# Editing a nanobody against a bacterial cyclase

The target is a bacterial cyclase, possibly a single domain of the full protein. Its binding site is a largely helical surface, where hydrophobic side chains lie among charged ones, with strand and loop residues also contributing.

Target sequence: MPFVVRIEHSVPSFEKWKQAFDGDPADRKGSGVRRYQILRPQDDPNYVMIDLEFDTAGDAERFLRALERIWSGAGKAFMHNARARVAARVEAKEL

Starting nanobody: DVQLVESGGGLVQAGGSLRLSCAASGFTYGIKVMYWGRQAPGKGREWVSGILLFLGLIAYASSVKGRFTISRDNAKNTLYLQMNNLKPEDTALYYCVKETVSVDPDGDVEGDIEYWGQGTQVTVSS

The predicted pose of the binder on its target:
Amino acid sequence: MPFVVRIEHSVPSFEKWKQAFDGDPADRKGSGVRRYQILRPQDDPNYVMIDLEFDTAGDAERFLRALERIWSGAGKAFMHNARARVAARVEAKEL
Amino acid sequence: DVQLVESGGGLVQAGGSLRLSCAASGFTYGIKVMYWGRQAPGKGREWVSGILLFLGLIAYASSVKGRFTISRDNAKNTLYLQMNNLKPEDTALYYCVKETVSVDPDGDVEGDIEYWGQGTQVTVSS
Repeated sequence: MPFVVRIEHSVPSFEKWKQAFDGDPADRKGSGVRRYQILRPQDDPNYVMIDLEFDTAGDAERFLRALERIWSGAGKAFMHNARARVAARVEAKEL
Repeated sequence: DVQLVESGGGLVQAGGSLRLSCAASGFTYGIKVMYWGRQAPGKGREWVSGILLFLGLIAYASSVKGRFTISRDNAKNTLYLQMNNLKPEDTALYYCVKETVSVDPDGDVEGDIEYWGQGTQVTVSS
């Protein structure tokens, strides 16, 4: 059953953020991410919502704990309205 | 093994620009931050700018925001710091750091390892 780490945060510039995000695709795969999607709220274009999909709950939780370790240390500078949580995919259907 | 090699420092007049490079080699697992720090003579280390590679999060110290730009070339595994409108107070040894965090199957932090470059000197004359 797929598990998702949902991450949300503000960005000062979506274009600069997206360039940085795109610069590390191999590390996402190496960290266990199988798929991802990026959403932008229509009413707040300087905000991103990122779903990272993992095969197991354990992989998703390990990723989240590693992220929290970085955020509690040198990574405090990255904490602008950022939040992350693990979710299980309950259902996804094509209609 | 991870190695970080900085280059691009030098002597520049106030108002000038420099571009620092940090060439990284070696593979690491886990969530990664790369950042630039600096140390002026007789002072402690100061965090300057970083990028959380996995999520593309970028941050700057308030003292350099608007003047410095961090970027990365993934194909060359190289981190850059474009420094514009340099001031004498920017004079320091600039170094790059790669921090990796991994968590073992039991949920404990397995590693929180920092790899350090030796630094490149930036000197800004008034």

Structures and binding outcomes alike are computed here, not measured. Residues are numbered sequentially along each chain, without an antibody numbering scheme. Each round edits the working design, the best so far, and is compared with it. Edited residues always belong to the nanobody, and the partners they touch belong to the target.

## Round 1: F54→A/P105→D

In CDR2, F54 packs against target D27, R28, S31, V33, L52 and F63, and its backbone hydrogen-bonds to R28. In CDR3, P105 grazes R62.

The pair is a large predicted gain for binding and becomes the working design. A54 keeps F63 and the R28 bond and adds a backbone bond to D27, while D105 forms a salt bridge with R62. A smaller side chain may let the loop settle, and the charge pairing may help, but their effects cannot be separated.

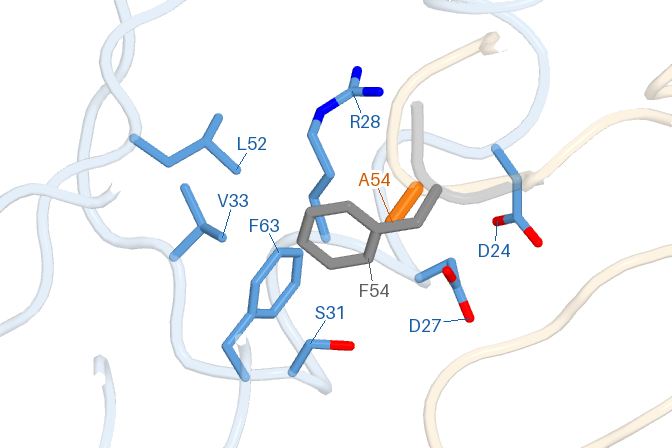
F54→A beside target D27, R28 and F63, with the old side chain gray, the new one orange and target residues blue. Here and below, any dashes link polar atoms that lie close in one sampled model; the description keeps to bonds found in a majority of the models.

## Round 2: L55→N/D105→N

L55, in CDR2, packs against target I7, F63 and L67, with a backbone hydrogen bond to W17. D105 pairs with R62.

Per the model, these edits probably lower affinity sharply, and they are discarded. The variant has no reliable pose, so its contacts are unknown. Putting an amide in a hydrophobic pocket and removing a charge are both plausible costs.

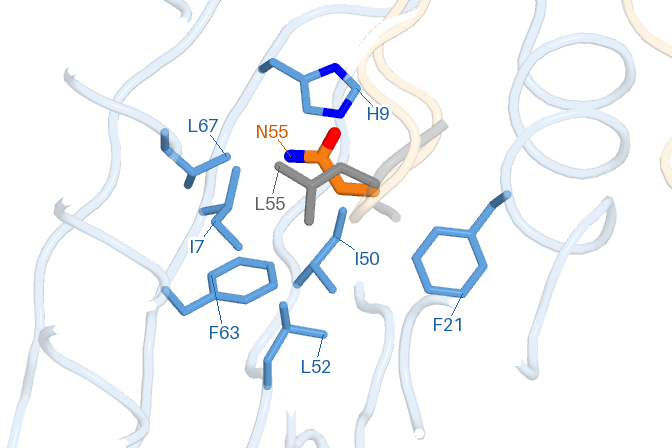
L55→N, laid onto the earlier design's pose, near target I7, F63 and L67.

## Round 3: L53→A/D108→I

L53 only brushes target A20, D27 and R28, and D108 brushes R65.

From what the model says, the pair likely diminishes binding, so it is dropped. A53 packs against D24, and I108 finds no steady partner. Nanobody L52 and A54 lose their contacts with L67 and F63 respectively, suggesting that CDR2 sits differently.

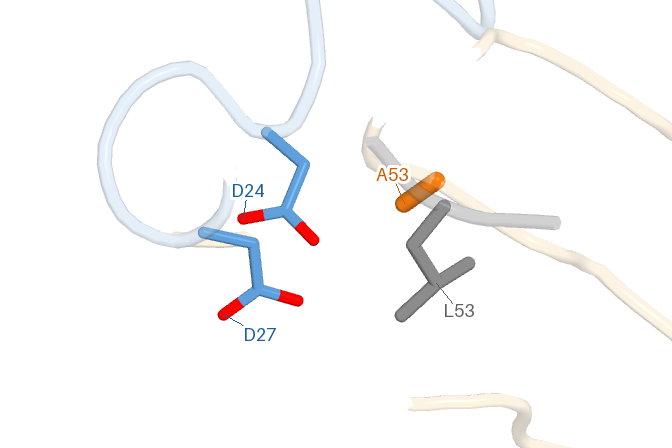
L53→A near target D24 and D27.

## Round 4: A54→G/L57→M

A54 touches target F63 and hydrogen-bonds through its backbone to D27 and R28. L57 packs against H9, F78 and A82.

The change is predicted to be about binding-neutral, and the working design stands. G54 retains only the R28 bond, while M57 trades A82 for W71. Either both positions tolerate these edits or their effects cancel.

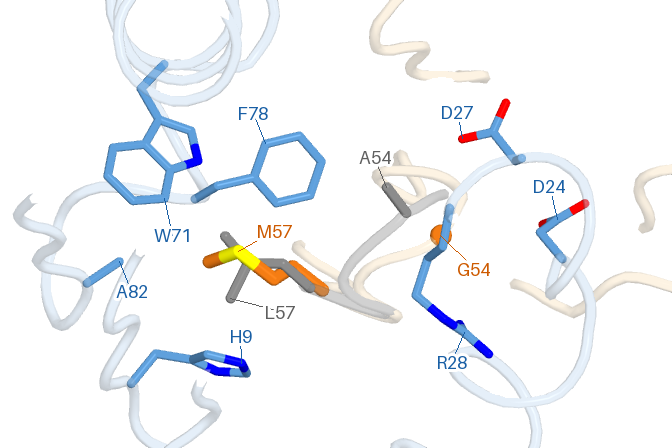
L57→M and A54→G with target H9, D27, R28, W71 and F78.

## Round 5: L55→F/I58→L

L55 occupies the pocket of target I7, F63 and L67. I58 lightly touches A20, F78 and N81.

The model expects much lower affinity, and neither edit is kept. F55 preserves leucine's contacts and adds F21 and I50, while L58 packs against A20. The extra contacts do not explain the loss, though a rigid ring may strain the pocket.

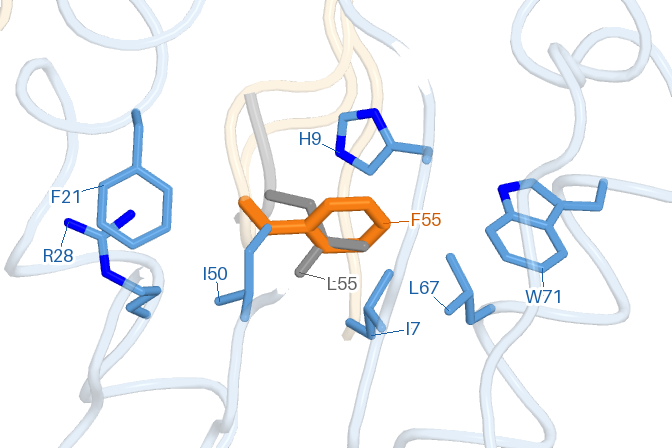
L55→F among target I7, F21, I50 and L67.

## Round 6: L55→Q/D105→N

These edits replace L55 in its hydrophobic pocket and D105 opposite target R62.

By the model's account, they likely diminish binding greatly, and they are set aside. Q55 loses F63 but hydrogen-bonds to W71, and N105 holds R62 by a hydrogen bond instead of a salt bridge. These bonds may not repay the burial of a polar group and the loss of a charge.

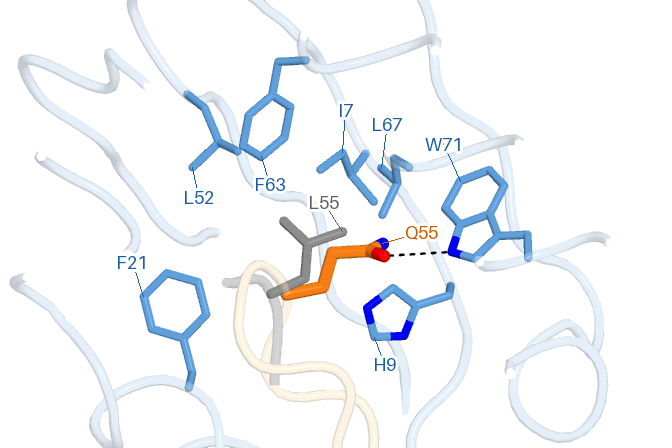
L55→Q among target I7, F63, L67 and W71.

## Round 7: G30→Y/V33→T

In CDR1, G30 skims target D27 and S31, and V33 packs against I70 and F78.

The pair is a predicted loss for binding and is not carried forward. Y30 remains peripheral, and T33 keeps valine's partners. Threonine has a similar shape, but its hydroxyl may suit this nonpolar patch poorly. Losing glycine's backbone freedom could also matter.

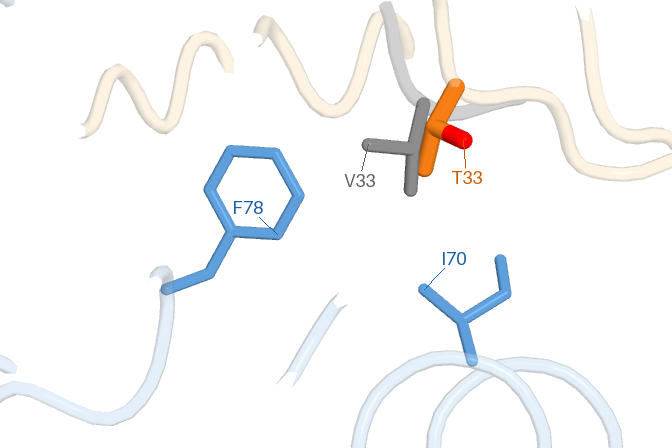
V33→T against target I70 and F78.

## Round 8: K32→T/L57→S

K32 forms a salt bridge with target D27. L57 rests against H9, F78 and A82.

Per the model, the pair probably boosts affinity, and it joins the working design. T32 hydrogen-bonds to D27 through both side chain and backbone, while S57 keeps only F78. Short, well-placed hydrogen bonds may outweigh a flexible lysine's salt bridge, although the smaller residue at 57 could also contribute.

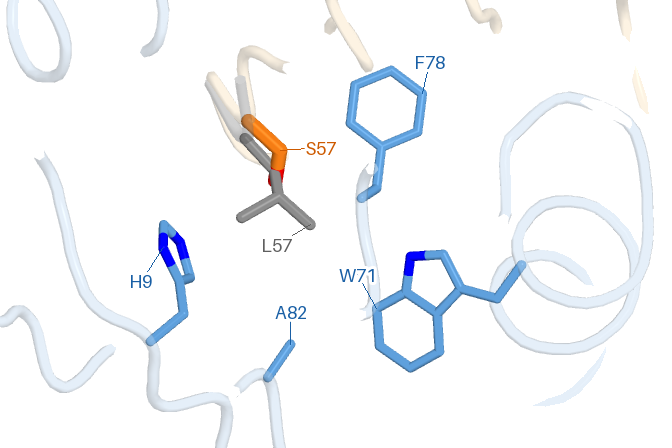
L57→S near target H9, F78 and A82.

## Round 9: G30→R/D105→N

In the current working design, G30 has only marginal contact with target D27, as does D105 with R62.

The model suggests that these edits greatly diminish binding, so both are rejected. R30 forms no salt bridge with D27, while N105 hydrogen-bonds to R62. The contacts do not account for so large a drop.

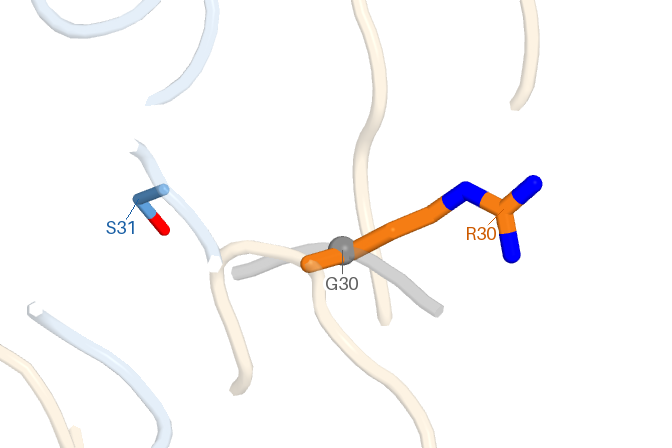
G30→R near target S31.

## Round 10: G50→A/L52→F

G50 grazes target F78, and L52 packs against L67, I70 and F78.

This is a large computed loss for binding, and the working design is unchanged. A50 now packs against F78, F52 loses that contact, and nanobody T32 loses its backbone bond to D27. The added bulk may disturb a close fit.

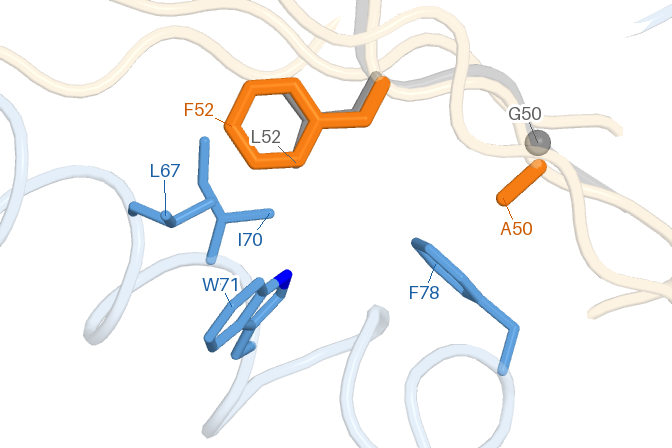
L52→F and G50→A beside target L67, I70 and F78.

## Round 11: G30→L/L55→Y

G30 lies at the edge of target D27, while L55 contacts I7, F63, L67 and W17.

Predicted affinity falls steeply, and the edits are discarded. The pose shifts: Y55 hydrogen-bonds to H9 and R28 and reaches F21 and I50, but leaves F63 and L67. L30 merely brushes S31. Tyrosine may be too large to sit as leucine does.

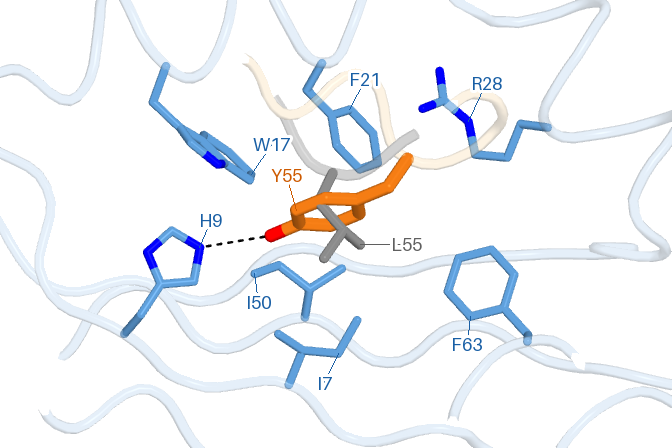
L55→Y among target I7, H9, W17, F21, R28 and I50.

## Round 12: I31→W/L55→E

I31, in CDR1, packs against target F63, A66 and I70, and L55 against I7, F63 and L67.

From what the model says, the pair likely weakens binding severely, and it is dropped. W31 gains S31, F54 and R62 on the target but loses I70. E55 hydrogen-bonds to H9 and gives up F63 and L67. Burying a carboxylate is a likely cost, and tryptophan's bulk may add to it.

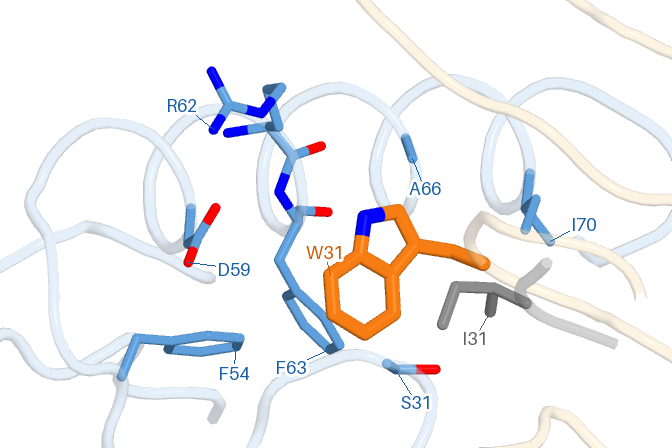
I31→W near target S31, F54, R62, F63, A66 and I70.

## Round 13: I51→N/L53→I

I51 barely reaches target A20 and F78, and L53 now packs against P25.

The result is a large predicted loss for binding, and neither edit stays. N51 only grazes F78, while I53 moves to D24 and D27. Position 51 usually faces a nanobody's core, so asparagine may unsettle CDR2 from within.

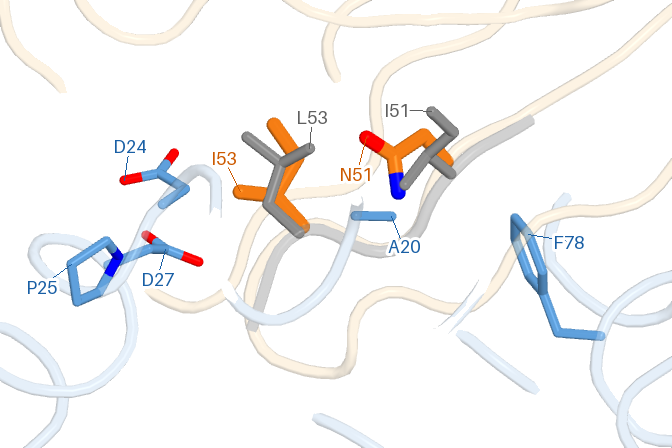
L53→I and I51→N with target A20, D24, P25, D27 and F78.

## Round 14: T100→V/V109→I

In CDR3, T100 has no steady partner, and V109 packs against target R69.

Per the model, these edits probably raise affinity, and both enter the working design. I109 spans R65 and R69, plausibly using the nonpolar stems of these arginines. V100 still lacks a steady contact, though it could help by shaping the loop.

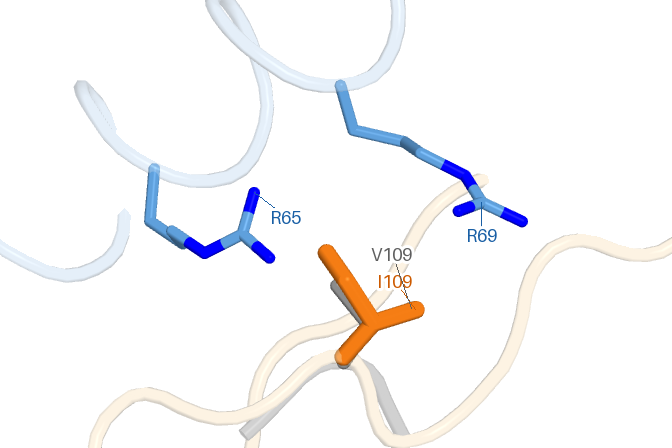
V109→I against target R65 and R69.

## Round 15: L52→E/S57→A

L52 packs against target L67 and I70. S57 lightly touches H9, W17 and F78.

The model indicates that binding is likely much diminished, so the pair is rejected. E52 adds W71 and F78, and A57 packs against F78, but nanobody T32 loses its bonds to D27. A charge in such hydrophobic surroundings is probably costly.

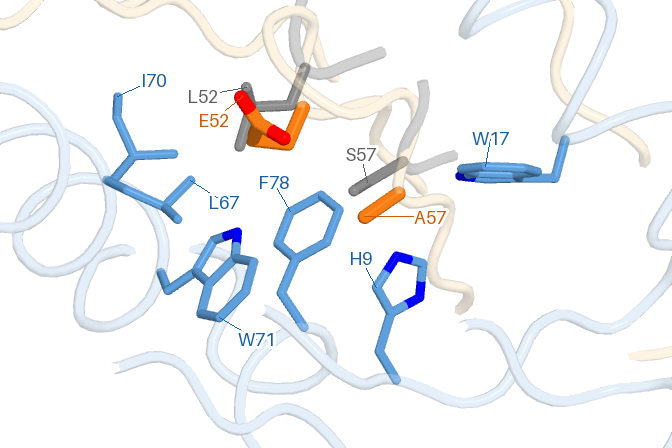
L52→E and S57→A near target L67, I70, W71 and F78.

## Round 16: G30→R/D112→T

G30 skirts target D27, while D112 packs against R69 and forms a salt bridge with it.

These edits are a large modelled loss for binding and are not retained. R30 stays peripheral, T112 only brushes R69 and I70, and nanobody I31 and L52 lose I70. The missing salt bridge may matter, but G30→R also accompanies the drop in round 9.

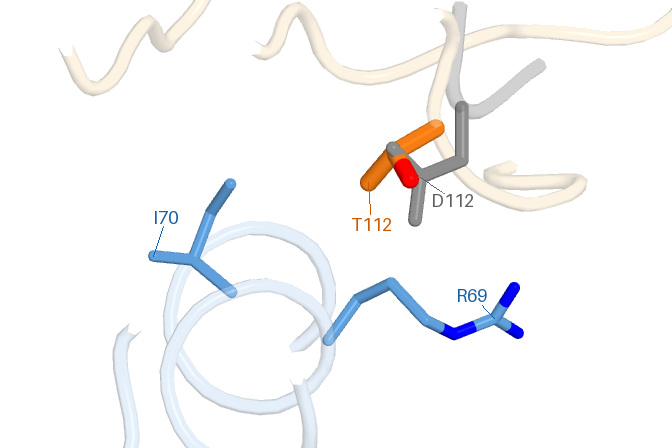
D112→T near target R69 and I70.

## Round 17: L52→R/D104→L

L52 lies against target L67 and I70, and D104 grazes R62.

Per the model, the pair probably lowers affinity greatly, and it is discarded. R52 leaves leucine's partners for W71 and M79, while L104 remains marginal. Nanobody D105 regains its salt bridge with R62, apparently too little to offset the lost hydrophobic packing.

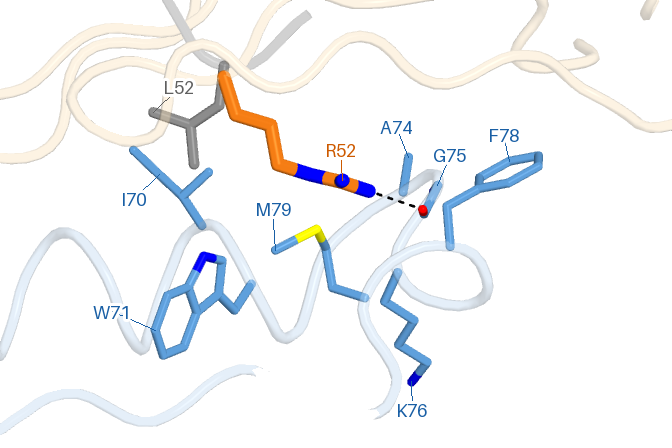
L52→R near target I70, W71 and M79.

## The final design

The best design is that of round 14, carrying K32→T/F54→A/L57→S/T100→V/P105→D/V109→I. It is predicted to bind far better than the starting nanobody, with a confidently modelled interface.

Final sequence: DVQLVESGGGLVQAGGSLRLSCAASGFTYGITVMYWGRQAPGKGREWVSGILLALGSIAYASSVKGRFTISRDNAKNTLYLQMNNLKPEDTALYYCVKEVVSVDDDGDIEGDIEYWGQGTQVTVSS

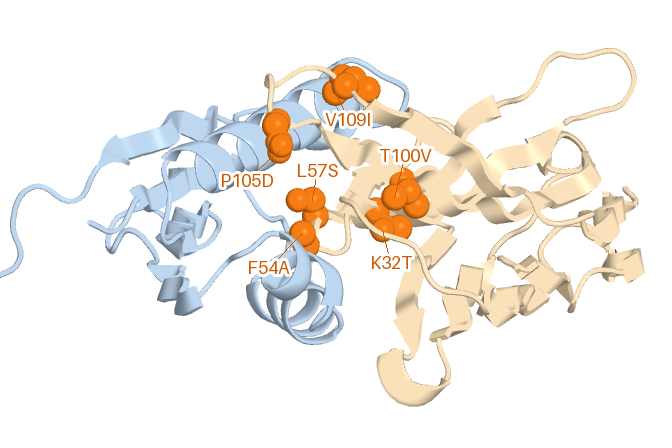
The whole final complex, with the target pale blue, the nanobody pale orange and side chains that differ from the start as orange spheres.

## What this target wants

Because every edit comes in a pair, preferences at single positions are inferences. The predictions favor a center of medium-sized aliphatic side chains: nanobody L55 against target I7, F63 and L67, with I31, V33 and L52 covering the patch around I70. Every variant with an aromatic, polar or charged residue at 52 or 55 fares far worse, even when it adds contacts.

Beside this center, the predictions favor small residues at nanobody positions 54 and 57, and threonine at 32 to hydrogen-bond with target D27. In CDR3, they favor V101, V103 and I109 along the helix bearing target R62, R65 and R69, with D112 pairing with R69. Aspartate at 105 is also worth keeping, although its salt bridge comes and goes.

The predictions argue against enlarging nanobody G30, making I51 polar, or putting extra bulk or charge into the hydrophobic center.